Q: The target is the flagellar protein FliJ from Eubacteriales, with this sequence: MEDFKFRLQKVLDIRVKNEDENKIKYSKAQSEKRAVEKELEDLKLSYQKYSEAIHIEDGVERSIVSNYLSFVSNMIEKTDSELHEKEVLVNEARLELLNSQIERKSIEKLKENKYKLHKKEVDHKEQAINDEFGMYSYFRNVVQSL

The starting minibinder is: SLEGLSVDELIDKLKDVLEGFKKYKKKYGDDNVDPIMDLMKPQIKEFKKDNDDIDDSDSDMKKALKKVLRKAIREAIRFRKWLLEYLIEEAEQ

A: All structures and outcomes described here are computational predictions, and none has been measured experimentally.

Q: Binder D50, in helix 2, hydrogen-bonds to target N91 and forms a salt bridge with R94. What does D50->E do?

A: It is expected to help, and this candidate becomes the running best. E50 keeps both interactions and reaches target L95, while binder F47 loses it. The extra methylene may let the acid meet its partners more comfortably.

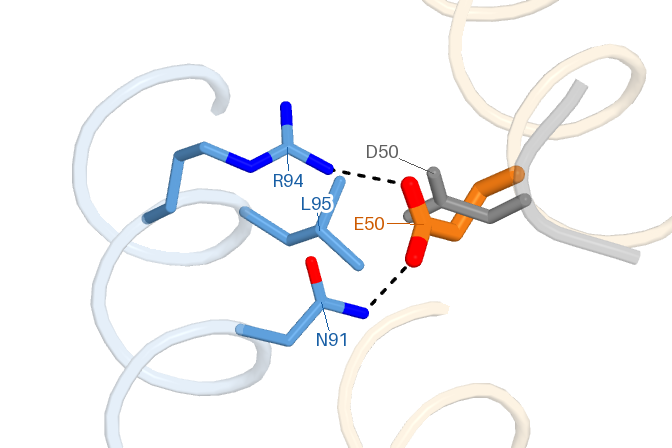
D50->E beside target N91, R94 and L95, with the old side chain gray, the new one orange and target residues blue. In every panel, a dashed line is a polar contact in that particular model; some don't hold up in repeat predictions, and the text doesn't count them.

Q: Binder F47, also in helix 2, now rests against target N99. How does F47->R fare?

A: No real change is expected, so F47 stays. Arginine only grazes target L95, L98 and N99, and binder E46 loses its salt bridge to R94. Arginine's long hydrocarbon stem may partly replace the ring.

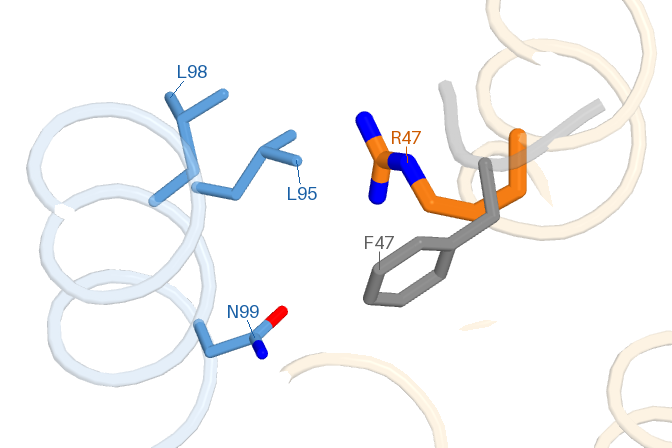
F47->R with target L95, L98 and N99.

Q: Binder R80, in helix 3, has no lasting contact with the target. What about R80->H?

A: The substitution is expected to help and joins E50 in the running best. H80 merely brushes target I102, too little to explain the gain. Elsewhere, binder N32, I36 and F47 settle against target N113, S106 and L95, while E50 leaves L95 and hydrogen bonds from binder D31 and D58 disappear. The benefit may be indirect.

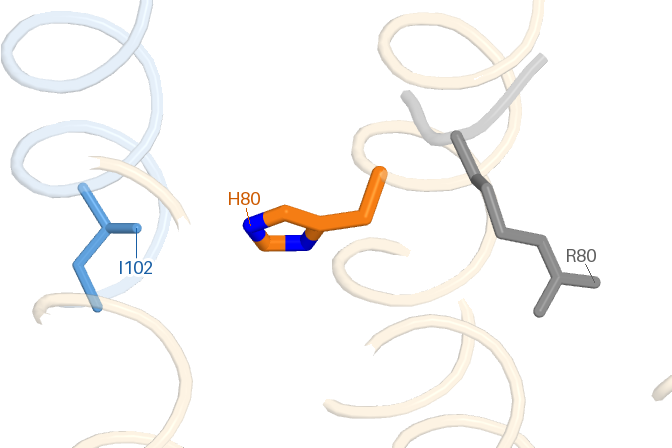
R80->H near target I102, with the old binder laid onto the new pose.

Q: Binder E50 still engages target N91 and R94. What happens on reverting it with E50->D?

A: The predictions show little difference, and E50 is retained. Aspartate keeps the R94 salt bridge but drops the N91 hydrogen bond. Glutamate's earlier advantage therefore seems to depend on the surrounding design.

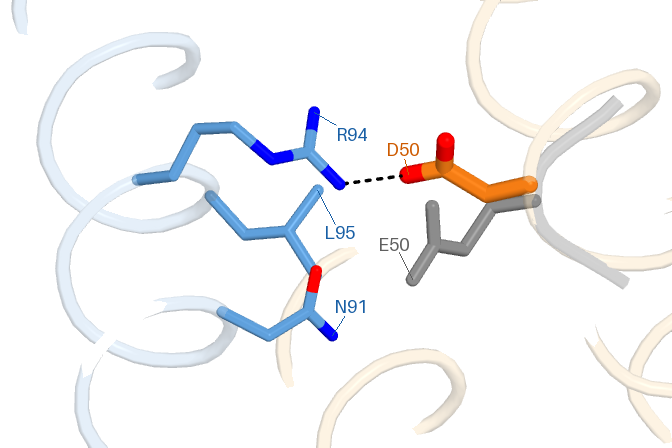
E50->D with target N91, R94 and L95.

Q: Binder L65, in helix 3, lies against target V88 and N91. And L65->Y?

A: This candidate is expected to match the running best, which keeps leucine. Tyrosine touches the same residues, suggesting room for a ring but no reward for it.

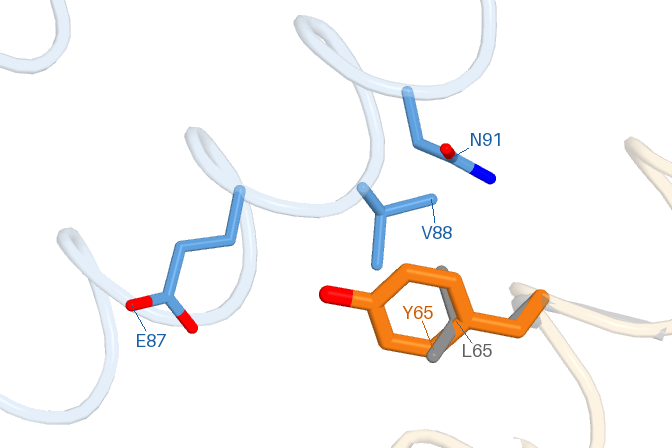
L65->Y with target E87, V88 and N91.

Q: Binder L69, a turn further along, only skims target L95. What comes of L69->M?

A: Neither help nor harm is expected, so L69 remains. Methionine is just as marginal against L95, so exchanging these hydrophobic chains probably matters little.

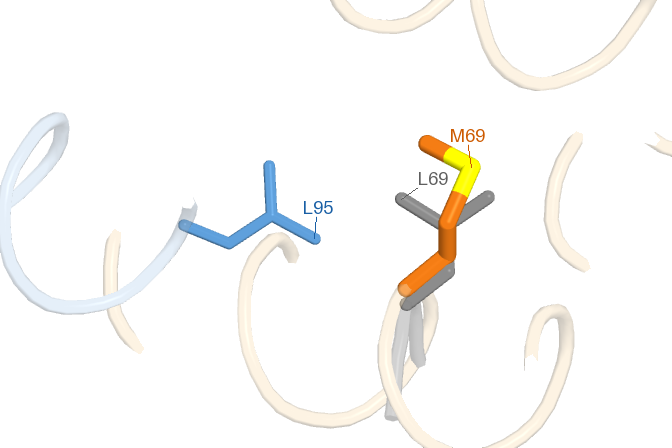
L69->M near target L95.

Q: Binder M61, in helix 3, touches target H84, E87 and V88. How does M61->D compare?

A: It comes out level, and methionine stays. Aspartate hydrogen-bonds to H84 and still meets V88, but brings its negative charge near E87. The new bond and the repulsion may cancel.

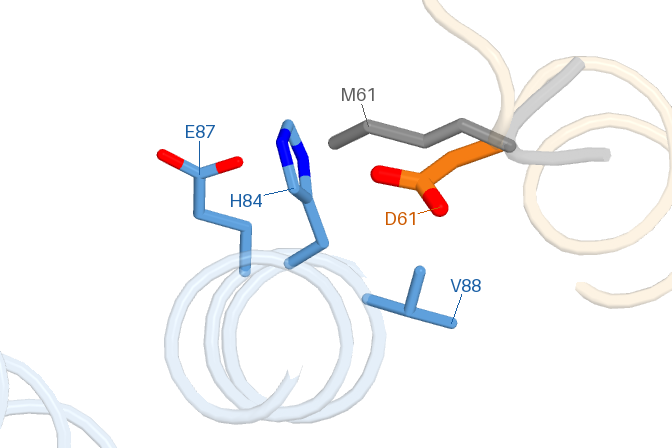
M61->D with target H84, E87 and V88.

Q: In the running best, binder F47 sits against target L95. What does F47->D do?

A: It is expected to hurt badly and is discarded. The binder can no longer be placed reliably, so its new contacts are unknown. Aspartate lacks the nonpolar length of phenylalanine or arginine, and probably pays heavily for putting a charge beside the target's leucines.

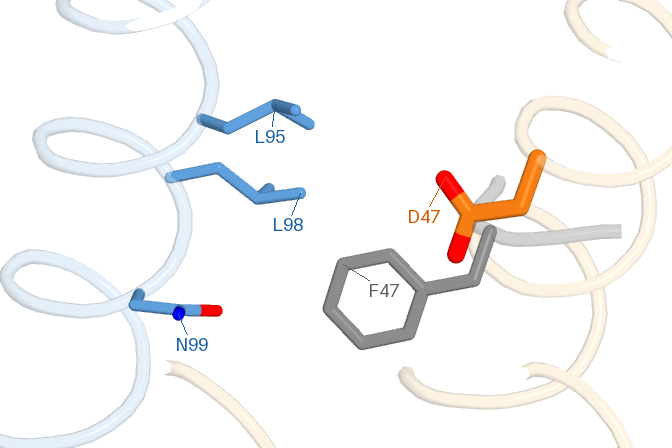
F47->D laid onto the earlier design's pose, with target L95, L98 and N99.

Q: Binder I36, in helix 2, leans on target S106. What about I36->Q?

A: The predicted effect is neutral, leaving isoleucine in place. Glutamine hydrogen-bonds to the backbone of S106, while binder F47 loses L95. A polar contact here seems about as useful as a nonpolar one.

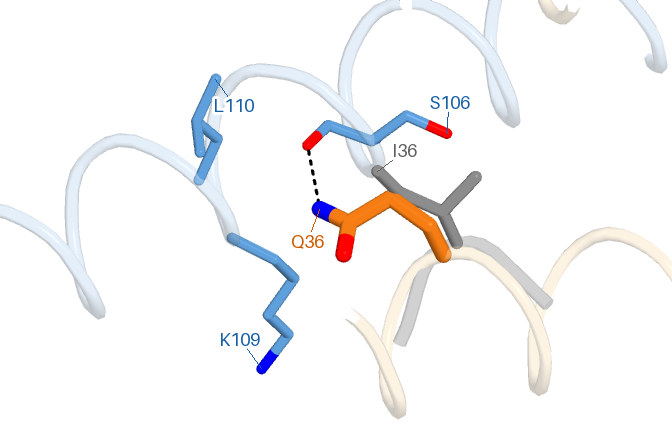
I36->Q with target S106, K109 and L110.

Q: Binder L69 has only its faint contact with target L95. What if L69->G removes the side chain?

A: Little is expected to change, and leucine is kept. Glycine also lies at the fringe of L95. As with methionine, this suggests that the side chain contributes little, though glycine generally destabilizes helices.

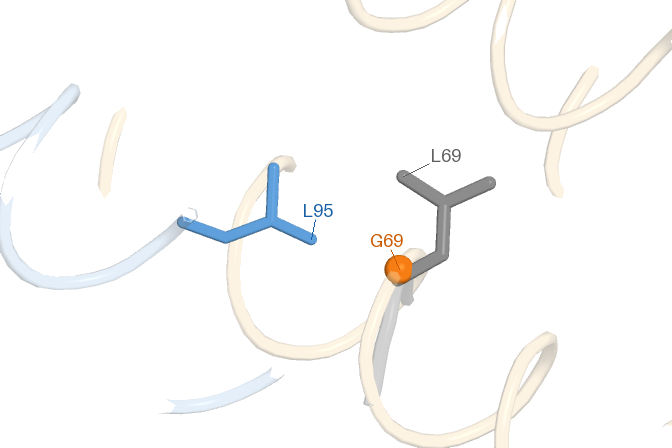
L69->G near target L95.

Q: Binder E75, in helix 3, lightly brushes target N99 and E103. How does E75->P turn out?

A: About even, so E75 stays. Proline just grazes E103, and binder W82 gains contact with target V11. Removing an acid near E103 might offset proline's usual cost inside a helix.

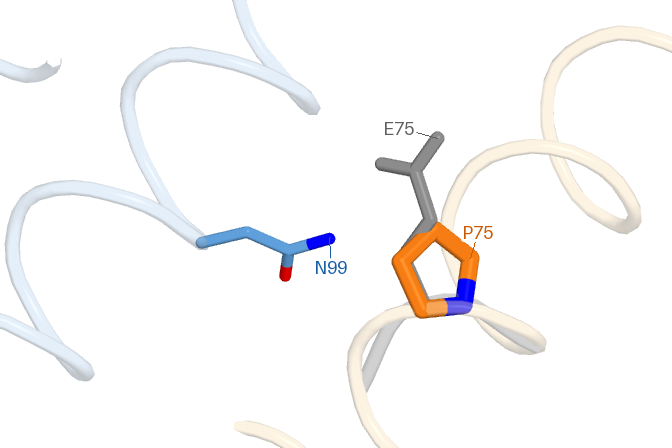
E75->P near target N99.

Q: Back at binder I36, against target S106, what does I36->H give?

A: No appreciable shift is expected, and I36 carries on. Histidine touches target S106 and L110 and hydrogen-bonds to the S106 backbone. Like glutamine, it adds a bond without a net gain, perhaps because polar groups must shed water to make one.

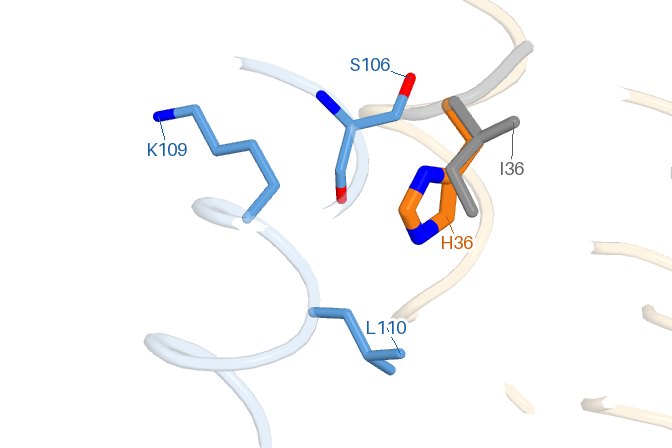
I36->H with target S106, K109 and L110.

Q: Binder A76, in helix 3, hardly reaches target N99. And A76->Q?

A: The candidate is predicted to hold steady, so alanine remains. Glutamine meets N99 and hydrogen-bonds to target E103, but binder E46 loses R94 and L98, and L95 passes from binder F47 to E50. Gains and losses may balance.

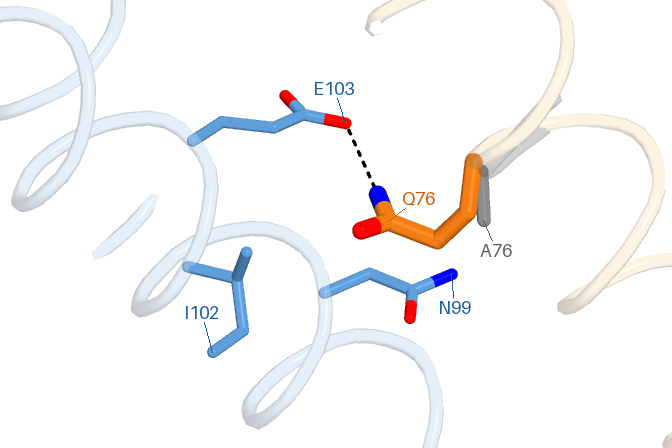
A76->Q with target N99, I102 and E103.

Q: Binder P35, in helix 2, rests on target K109. What follows from P35->D?

A: Essentially no change is expected, and proline is retained. Aspartate touches K109 without forming a salt bridge, and binder I36 loses S106. Opposite charges apparently need more than proximity to help.

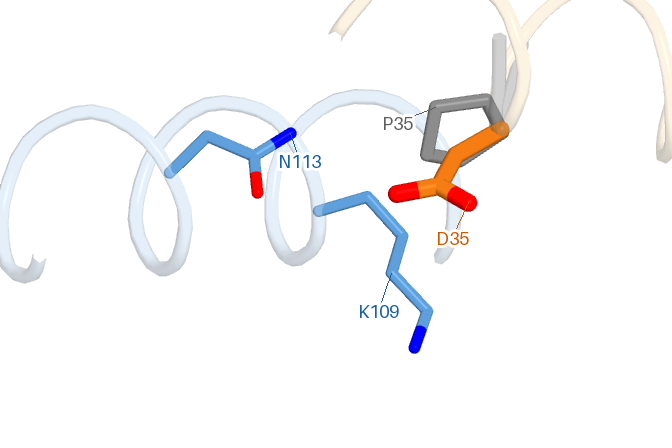
P35->D with target K109 and N113.

Q: Binder Q93, at the chain's end, makes glancing contact with target R7. What about Q93->D?

A: It makes no predicted difference, so Q93 stays. Aspartate holds no persistent target contact, probably because this end is too mobile to pair with R7.

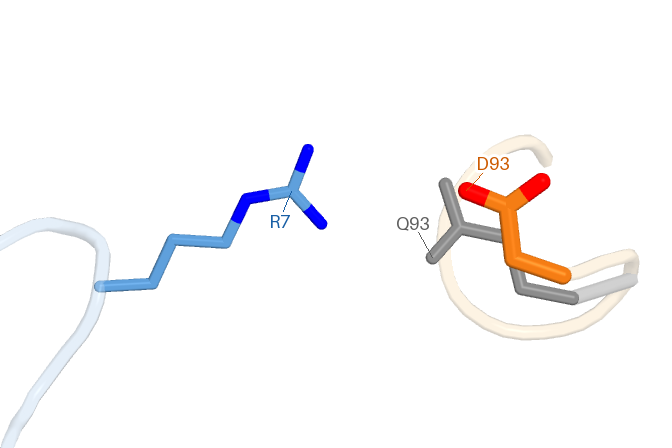
Q93->D near target R7.

Q: Binder F79, in helix 3, nestles among target R15, E103, S106 and I107. How does F79->L do?

A: It is expected to perform much like the running best, which keeps phenylalanine. Leucine retains only E103, while binder W82 shifts from target L8 to V11. The contacts don't explain why losing so much costs so little.

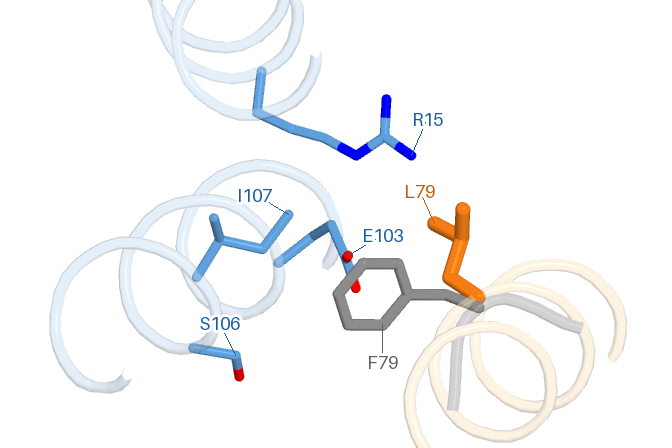
F79->L with target R15, E103, S106 and I107.

Q: Which design is best overall?

A: The one carrying D50->E and R80->H. It is expected to improve greatly on the start, and its interface is confidently predicted. Its sequence is: SLEGLSVDELIDKLKDVLEGFKKYKKKYGDDNVDPIMDLMKPQIKEFKKENDDIDDSDSDMKKALKKVLRKAIREAIRFHKWLLEYLIEEAEQ

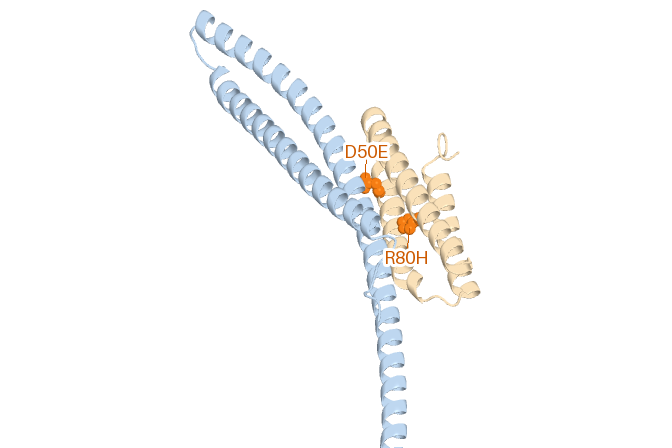
The whole final complex, with the target pale blue, the binder pale orange and side chains that differ from the start as orange spheres.

Q: What does this target want from a binder?

A: The predictions favor binder helices 2 and 3 lying along the target's helical face from H84 to K114. At its middle, they favor a side chain with nonpolar length at binder 47, beside target L95, and an acid at 50 for target R94, with glutamate also bonding to N91. Histidine is preferred to arginine at binder 80, for unclear reasons.

Binder E46, K71 and E90 form salt bridges with target R94, E92 and K114, and binder Q43 and N32 hydrogen-bond to N99 and N113. Binder W82 and Y86 cover target L8, and binder L87 covers L110. None of these was varied, so their individual importance is unknown.

Binder positions 35, 36, 61, 65 and 79 touch the target but tolerate the alternatives tried, and extra hydrogen bonds alone bring no predicted gain. The clearest thing to avoid is a short acidic side chain at binder 47, against the target's leucine patch.